# Editing a minibinder against a DUF6593 protein

The starting design is a 73-residue minibinder that lays its strands against a DUF6593 domain-containing protein from Agaricus bisporus. All structures and binding effects described here are computed predictions, not measurements.

Target sequence: MDSQVTLVNPDPLVMLFSRDNIKGTELIRRRGGGILYKVVPDETLSSLKTSVYRADSDTPMAFIETKNICGRDKITLRGGTRQNITDWISGYSILGSFPMTFNNNGRRYIWRKNKIQQLNLYNDYDPENPIATYERSKRRVIDGGLKSFPASLTLNDEATEIQDIIVISLLVVEGRIRGDFRPGSYRKSLSLWPDTIDIVANRG

Starting design: GQSLILEFTPSKDDSKDPKVKVKDGKDDITVAGQTVTVTYTNDDPDAKDPLTFNFGGFQYAFSPDGELDIYRL

Co-folded model of the target and the binder:
């Protein structure tokens, strides 16, 4: 008997990114289509200050400040002081250095990256079961064609209790990996997708 | 085992004969002209890790059941 019981029940919260580049994007609830978060850049030649909002508030819940050459990257969380990102997220200073971790309300949370660039968030007492999963946008071969899927963030019930800080930490971590939160990063999005895929599978 | 054969149209440089080196372990990947051939052999019935390679700014990920996902790097 297969375990439809593992049917990740109840329905998890799934948010879709409106743009492939996470600089200047929105997070949209997949079910119902409501905007939940807005990511608003303010960019100069050498620096980027990104304001992160809940869609129902005109007060940012975070500022993320990054530079392309020198200076240390900064984060300001609502109710907190401006600090170095490296003082908030362990592992940030070394590109691609996972796991990356942060503390929230006395609990430690751990971002890990797998072989296919998915980011999984764990609390530190349950390393086997992620509470949130981020997947980059992708194309999948379906019925002889390529179908596009937006980037997504999926949260279980536990994760929704700290939803805001998960979104902020994801933007910092994924932005560090991709370079999206750097001035001038838009040039990386110009690569053309392949348009022809043939797959032949042999029975083993 | 299973063998997967991929054909790619170069998306960069307009090169007609791209050269790709992929080193993902026990499976063979070859490039002949515009065709990239991937031979995937599942000799571990418990295998659950996808086979991946990078080409042209993208990551290609094959699941053991033959699904192909393409991610922009």
């Amino acid at each position: 008997m297969d375990s439809q019981v593992t049917l990740v029940n109840p329905d998890p919260l799934v948010m879709l990114f409106s743009r492939d580049n996470i600089k200047g994007t929105e997070l949209i609830r997949r079910r119902g289509g409501g905007i939940l978060y807005k990511v608003v850049p303010d960019e100069t030649l050498s620096s980027l200050k990104t304001s992160v909002y809940r869609a129902d508030s005109d007060t940012p819940m975070a500022f993320i400040e990054t530079k392309n050459i020198c200076g240390r990257d900064k984060i300001t969380l609502r109710g907190g002081t401006r600090q170095n990102i490296t003082d908030w997220i362990s592992g940030y200073s070394i590109l691609g250095s996972f796991p990356m971790t942060f503390n929230n309300n006395g609990r430690r949370y751990i971002w890990r990256k797998n072989k296919i660039q998915q980011l999984n968030l764990y609390n530190d007492y349950d390393p086997e079961n992620p509470i949130a999963t981020y997947e980059r946008s992708k194309r999948r071969v379906i019925d002889g064609g390529l179908k596009s899927f937006p980037a997504s963030l999926t949260l279980n019930d536990e994760a929704t209790e700290i939803q805001d800080i998960i979104v902020i930490s994801l933007l910092v971590v994924e932005g560090r990996i991709r370079g999206d939160f750097r001035p001038g990063s838009y040039r990386k999005s110009l690569s053309l997708w392949p348009d022809t895929i043939d797959i032949v599978a042999n029975r083993g | 085992g299973q063998s997967l054969i991929l054909e790619f149209t170069p998306s960069k440089d307009d090169s007609k004969d791209p050269k790709v080196k992929v080193k993902d372990g026990k499976d063979d990947i070859t490039v002949a002209g515009q065709t990239v051939t991937v031979t995937y052999t599942n000799d571990d019935p418990d295998a659950k890790d996808p086979l991946t390679f990078n080409f042209g700014g993208f990551q290609y990920a094959f699941s053991p059941d033959g699904e192909l996902d393409i991610y922009r790097l």

Residues numbered up to 73 are the binder's unless labelled otherwise; higher numbers are the target's. On binder strand 7, Leu68 and Ile70 form backbone hydrogen bonds with Val141 and Arg139, while Glu67 and Asp69 meet the basic patch of Lys138 and Arg140. Strand 1 pairs with Val200, Phe58 lies against Ser191 through Pro194, and Pro50 rests on Ile116.

## Design 1: I5W, E7Y, I70W

Ile5 pairs with Val200, Glu7 grazes Ile197 and Asp198, and Ile70 nestles against Trp193 and Ile197. Predicted affinity is far lower with these edits, and no reliable pose emerges. Tryptophan may be too bulky for the paired strands.

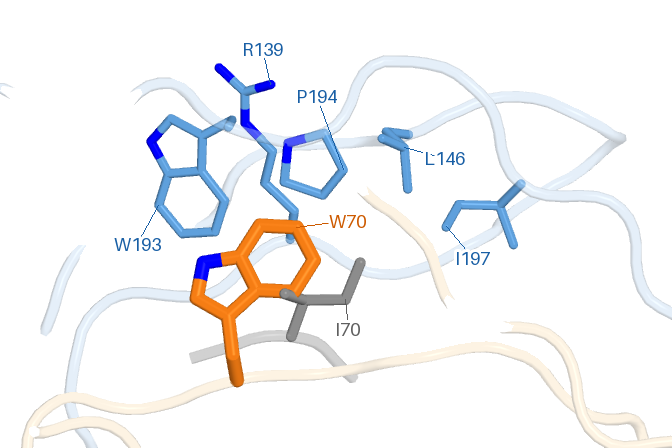
I70W overlaid on the earlier pose near Arg139, Trp193 and Ile197, with the old side chain gray, the new orange and target residues blue. The close-ups each come from a single predicted structure, whose polar contacts are dashed; the text follows the consensus of the predictions, so the two can differ.

## Design 2: L6T, D69E, R72V

Leu6 skims the target, and Asp69 forms salt bridges with Lys138 and Arg140. Arg72 bridges to target Asp20, hydrogen-bonds to Arg136 and Ser191, and leans on Trp193. The design scores below the start and cannot be placed confidently. Valine lacks arginine's charge and reach, a plausible cause.

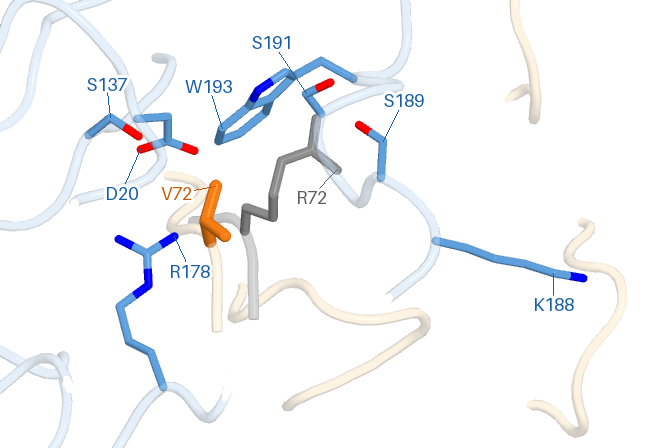
R72V among target Asp20, Ser191 and Trp193.

## Design 3: S3T, E7D, K12D

Ser3 and Glu7 only brush the target, and Lys12 has no lasting partner. The edits are predicted to be harmless, but are not kept. Thr3 and Asp7 remain peripheral, which probably explains the tolerance; Phe8 gains Pro194, while Arg72 loses its bond to Arg136.

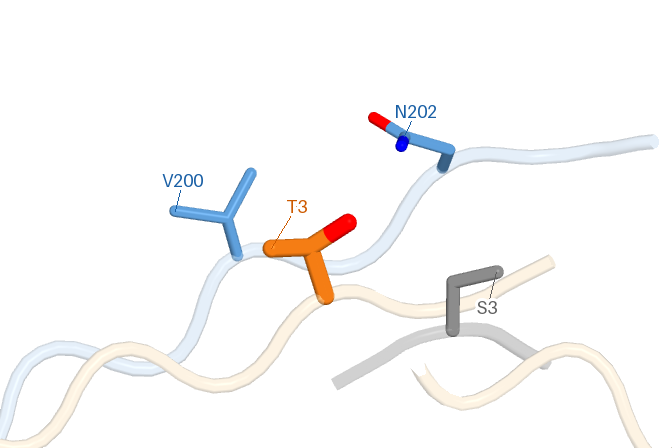
S3T beside target Val200 and Asn202.

## Design 4: E7R, F58K, L73K

Phe58, on strand 6, covers Leu192, Trp193 and Pro194, whereas Glu7 and Leu73 hardly reach the target. This design comes out far behind in the prediction, without a dependable pose. A charged lysine may suit that nonpolar patch poorly, though its effect is not isolated.

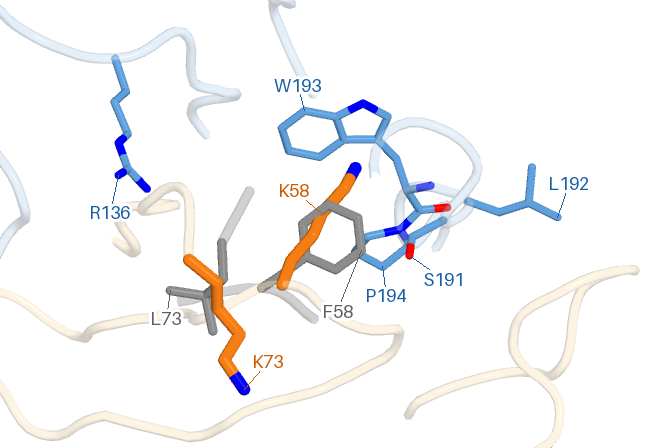
F58K and L73K overlaid on the earlier pose near target Arg136, Leu192 and Trp193.

## Design 5: L6V, F58Y, L68A

Leu6 is marginal, Phe58 covers the Trp193 patch, and Leu68 touches Val141 and Ile199. Predicted affinity is about unchanged, so the start stays. Tyr58 still meets Leu192 and Trp193, and Ala68 retains the backbone bond to Val141, suggesting that pairing matters more here than leucine's bulk.

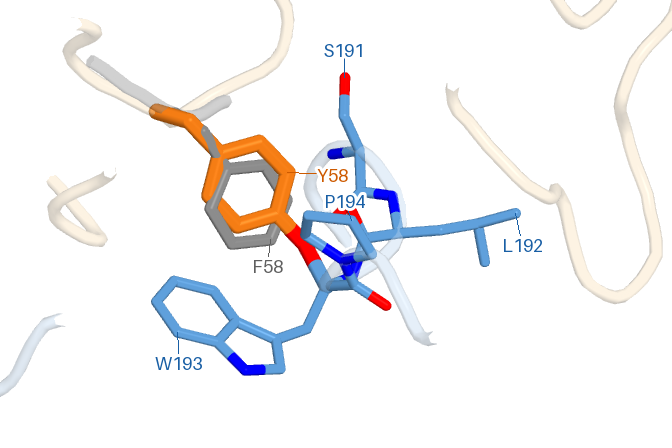
F58Y beside target Leu192, Trp193 and Pro194.

## Design 6: I5E, D14K, D65K

Ile5 meets Val200 through both backbone and side chain; the loop residues Asp14 and Asp65 have no steady partners. The edits are predicted to improve binding, making this the best design so far.

Glu5 keeps only the backbone bond. Tyr71 gains Ile116, and Arg72 trades its Arg136 bond for one to Lys188, while Phe58 and Ile70 shed some packing. These mixed changes do not clearly explain the gain, and all three edits carry forward.

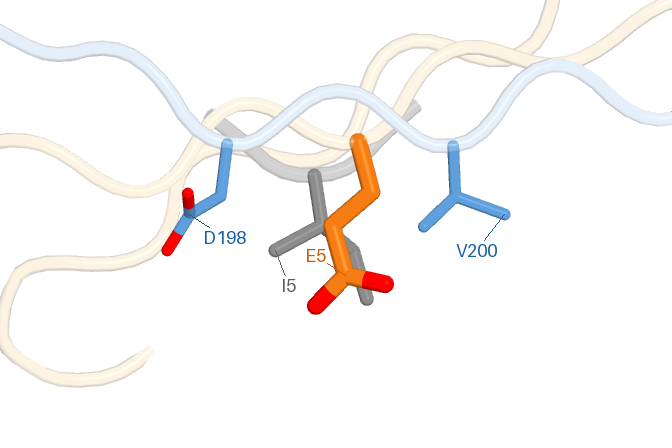
I5E near target Asp198 and Val200.

## Design 7: L68S, I70F, Y71T

Leu68 and Ile70 pair with the target strand, while Tyr71 hydrogen-bonds to Glu135 and lies against Ile116 and Lys138. The design scores far below the best design so far, with no trustworthy pose. Since position 68 tolerates alanine, crowding by Phe70 or loss of the tyrosine seems the likelier cause.

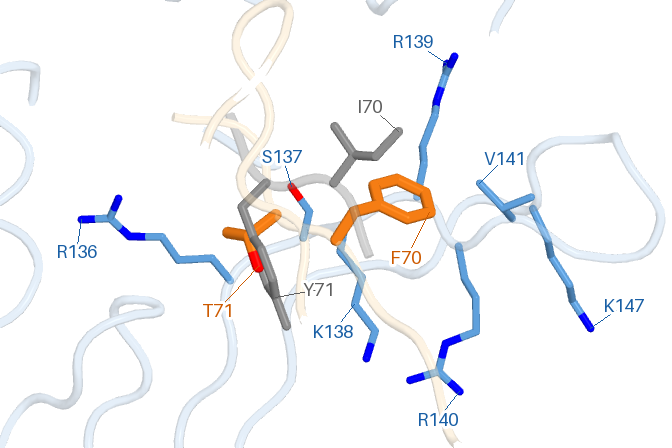
I70F and Y71T overlaid on the earlier pose along target Arg136 through Val141.

## Design 8: L4K, E7R, D49S

Leu4 grazes Val200, Glu7 now pairs with the Asp198 backbone, and Asp49 touches Lys115. The prediction comes out level, and the edits are set aside. Lys4 reaches Asn202 and Arg7 adds packing against Asp198, but Ser49 nearly leaves Lys115 and Arg72 loses its Lys188 bond. Gains and losses may cancel.

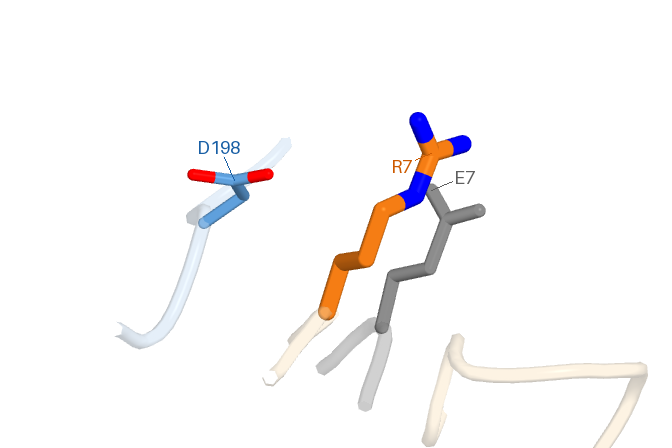
E7R beside target Asp198.

## Design 9: E7D, T9S, Q59N

Glu7, Thr9 and Gln59 hydrogen-bond to the backbones of Asp198, Thr196 and Lys115, respectively; Gln59 also contacts Ile116. Trimming them is predicted to impair binding severely, and the pose becomes uncertain. Asparagine may be too short to reach Lys115, though any of these conservative edits could contribute.

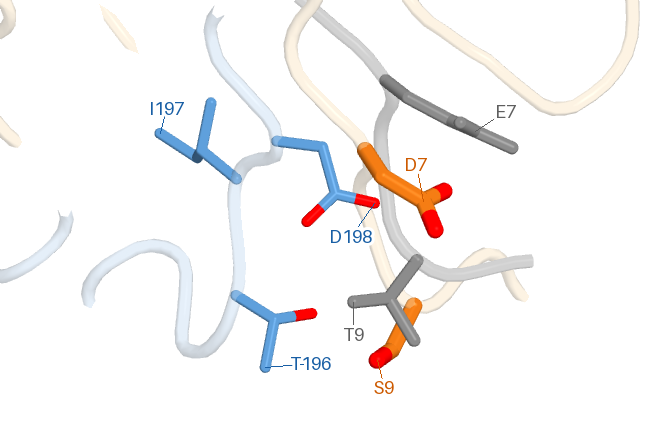
T9S and E7D overlaid on the earlier pose beside target Thr196 through Asp198.

## Design 10: S3R, E5T, Q59R

Ser3 brushes Asn202, Glu5 pairs with Val200, and Gln59 holds Lys115 and Ile116. Predicted affinity is lower than for design 6. Arg59 preserves glutamine's contacts, but Thr5 loses the backbone bond, so looser pairing of strand 1 may be responsible.

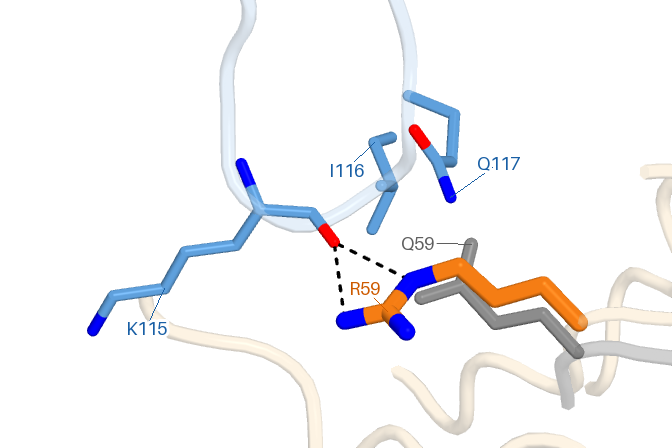
Q59R beside target Lys115, Ile116 and Gln117.

## Design 11: L4E, E5R, F58Q

Leu4 and Glu5 sit by Val200, and Phe58 covers Leu192 through Pro194. The design scores about level with the best design so far and is not kept. The binder shifts: Glu4 forms a salt bridge with Arg203, Arg5 pairs with Asn202, and Gln58 meets Leu190. These contacts may offset Gln59's departure from Lys115 and Ile116.

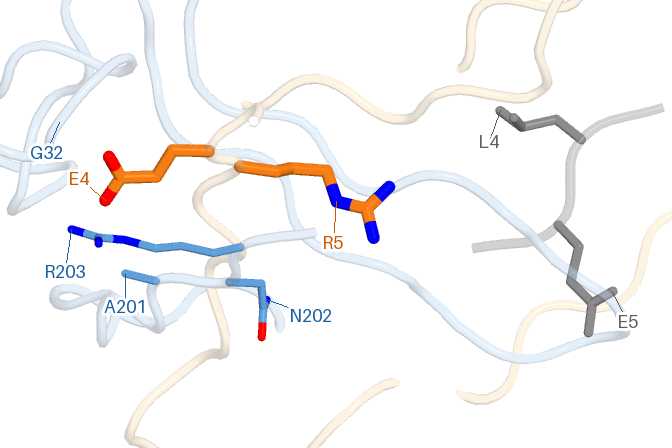
L4E and E5R near target Asn202 and Arg203, with the old binder overlaid on the new pose.

## Design 12: L6K, E67H, R72N

Leu6 rests on Ile199, Glu67 bridges to Arg140, and Arg72 bonds to the Lys188 and Ser191 backbones. The combination is predicted to be harmful. In a shifted pose, Lys6 has no steady partner, His67 touches Arg140 without a salt bridge, and Asn72 merely skims the target. Each loss could contribute.

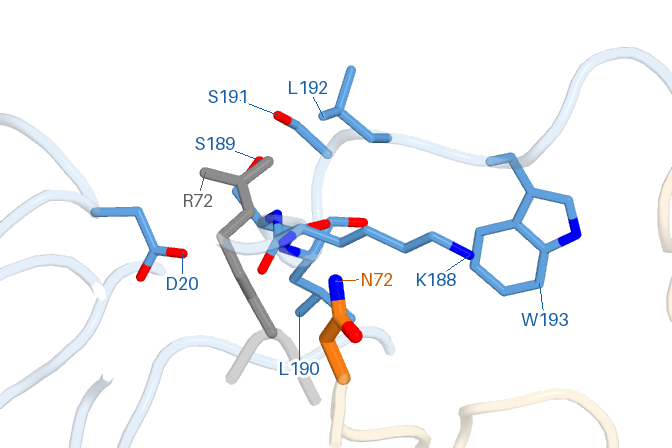
R72N among target Asp20, Lys188, Ser191 and Trp193.

## Design 13: E7D, F58M, E67D

Glu7 pairs with Asp198, Phe58 covers the Trp193 patch, and Glu67 engages Arg140. Predicted affinity is far lower, and no convincing pose remains. Aspartate may fall short of Arg140, but the other edits cannot be excluded.

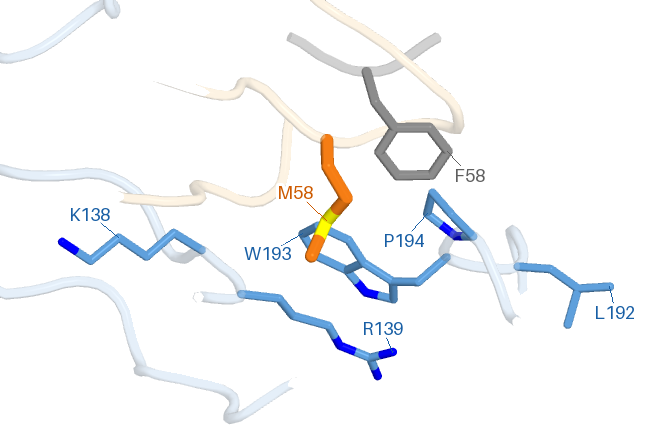
F58M overlaid on the earlier pose near target Leu192, Trp193 and Pro194.

## Design 14: D28Y, G56H, Y60F

Asp28 on strand 3 and Gly56 in a loop make no steady contact; Tyr60 on strand 6 grazes Pro194 and Ile197. This design comes out far ahead in the prediction and becomes the best design so far, with all three edits retained.

None of the new side chains holds the target. Instead the binder shifts, bringing Val20 on strand 2 against Val141 and Leu146 as Phe58 leaves Pro194. The edits may act indirectly by favoring this hydrophobic contact, but which one matters is unresolved.

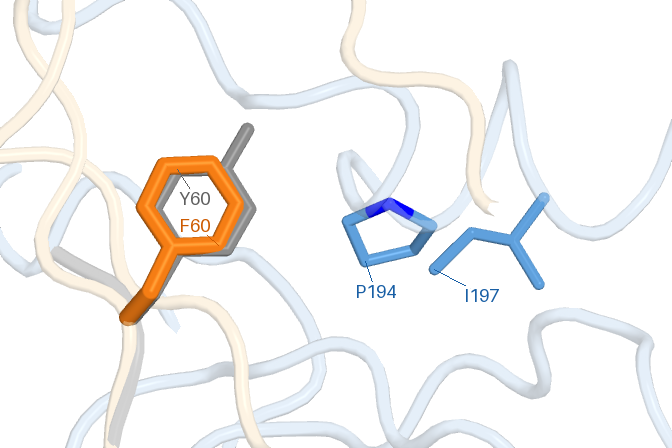
Y60F with target Pro194 and Ile197.

## Design 15: P50Y, Y71A, R72V

Pro50 touches Ile116, Tyr71 engages Glu135 and Lys138, and Arg72 bonds to Lys188. The result scores far below design 14. Tyr50 still meets Ile116, but the pose moves and Val20 loses its partners. Ala71 and Val72 cannot make side-chain hydrogen bonds, which probably loosens strand 7.

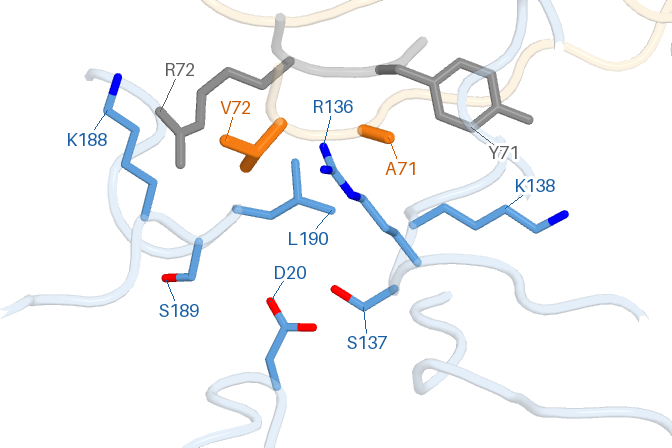
R72V and Y71A near target Lys138, Lys188 and Ser189.

## Design 16: V22L, P50Y, F58Y

Val22 brushes Val141, Pro50 rests on Ile116, and Phe58 now lacks a steady partner. These edits are predicted to impair binding greatly. The binder moves, with Tyr50 on Ile116 and Tyr58 reaching Trp193, and Val20 again leaves Val141 and Leu146. P50Y is shared with design 15, suggesting that proline's rigid loop shape supports the pose, although the edit is never tested alone.

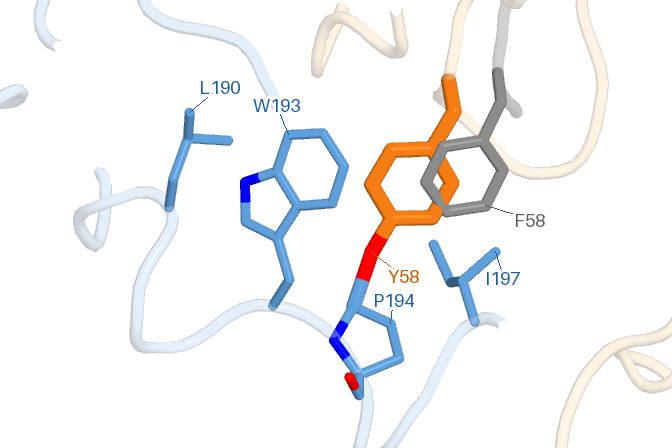
F58Y near target Leu190, Trp193 and Pro194.

## The final design and the target's preferences

Design 14 is the best overall, with a confidently modelled interface and far higher predicted affinity than the start. It carries I5E, D14K, D28Y, G56H, Y60F and D65K.

Final sequence: GQSLELEFTPSKDKSKDPKVKVKDGKDYITVAGQTVTVTYTNDDPDAKDPLTFNFHGFQFAFSPKGELDIYRL

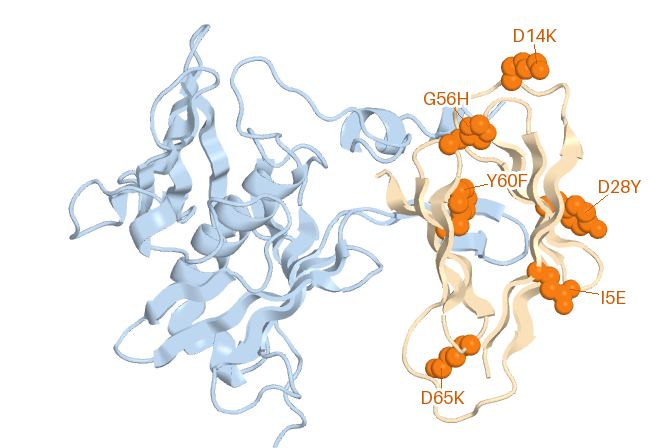
The final complex, with the target pale blue, the binder pale orange and side chains that differ from the start as orange spheres.

The predictions favor a binder strand paired with Arg139 and Val141 through positions 70 and 68. Around that pairing, they favor acidic Glu67 and Asp69 facing the Lys138 and Arg140 patch, tyrosine at 71 bonding to Glu135, and a long arginine at 72 reaching the Lys188 backbone. Nonpolar Val20 covers Val141 and Leu146, with Ile70 also on Leu146. Compact Pro50 and polar Gln59 hold the Lys115 and Ile116 loop, and Asp17 hydrogen-bonds to Ser191.

The predictions disfavor combinations that put a large aromatic at 50 or 70, lysine at 58, or shorter side chains at 59, 67, 71 or 72, though grouped edits leave individual blame uncertain. They favor preserving strand 7 while varying positions at or beyond the rim of the interface.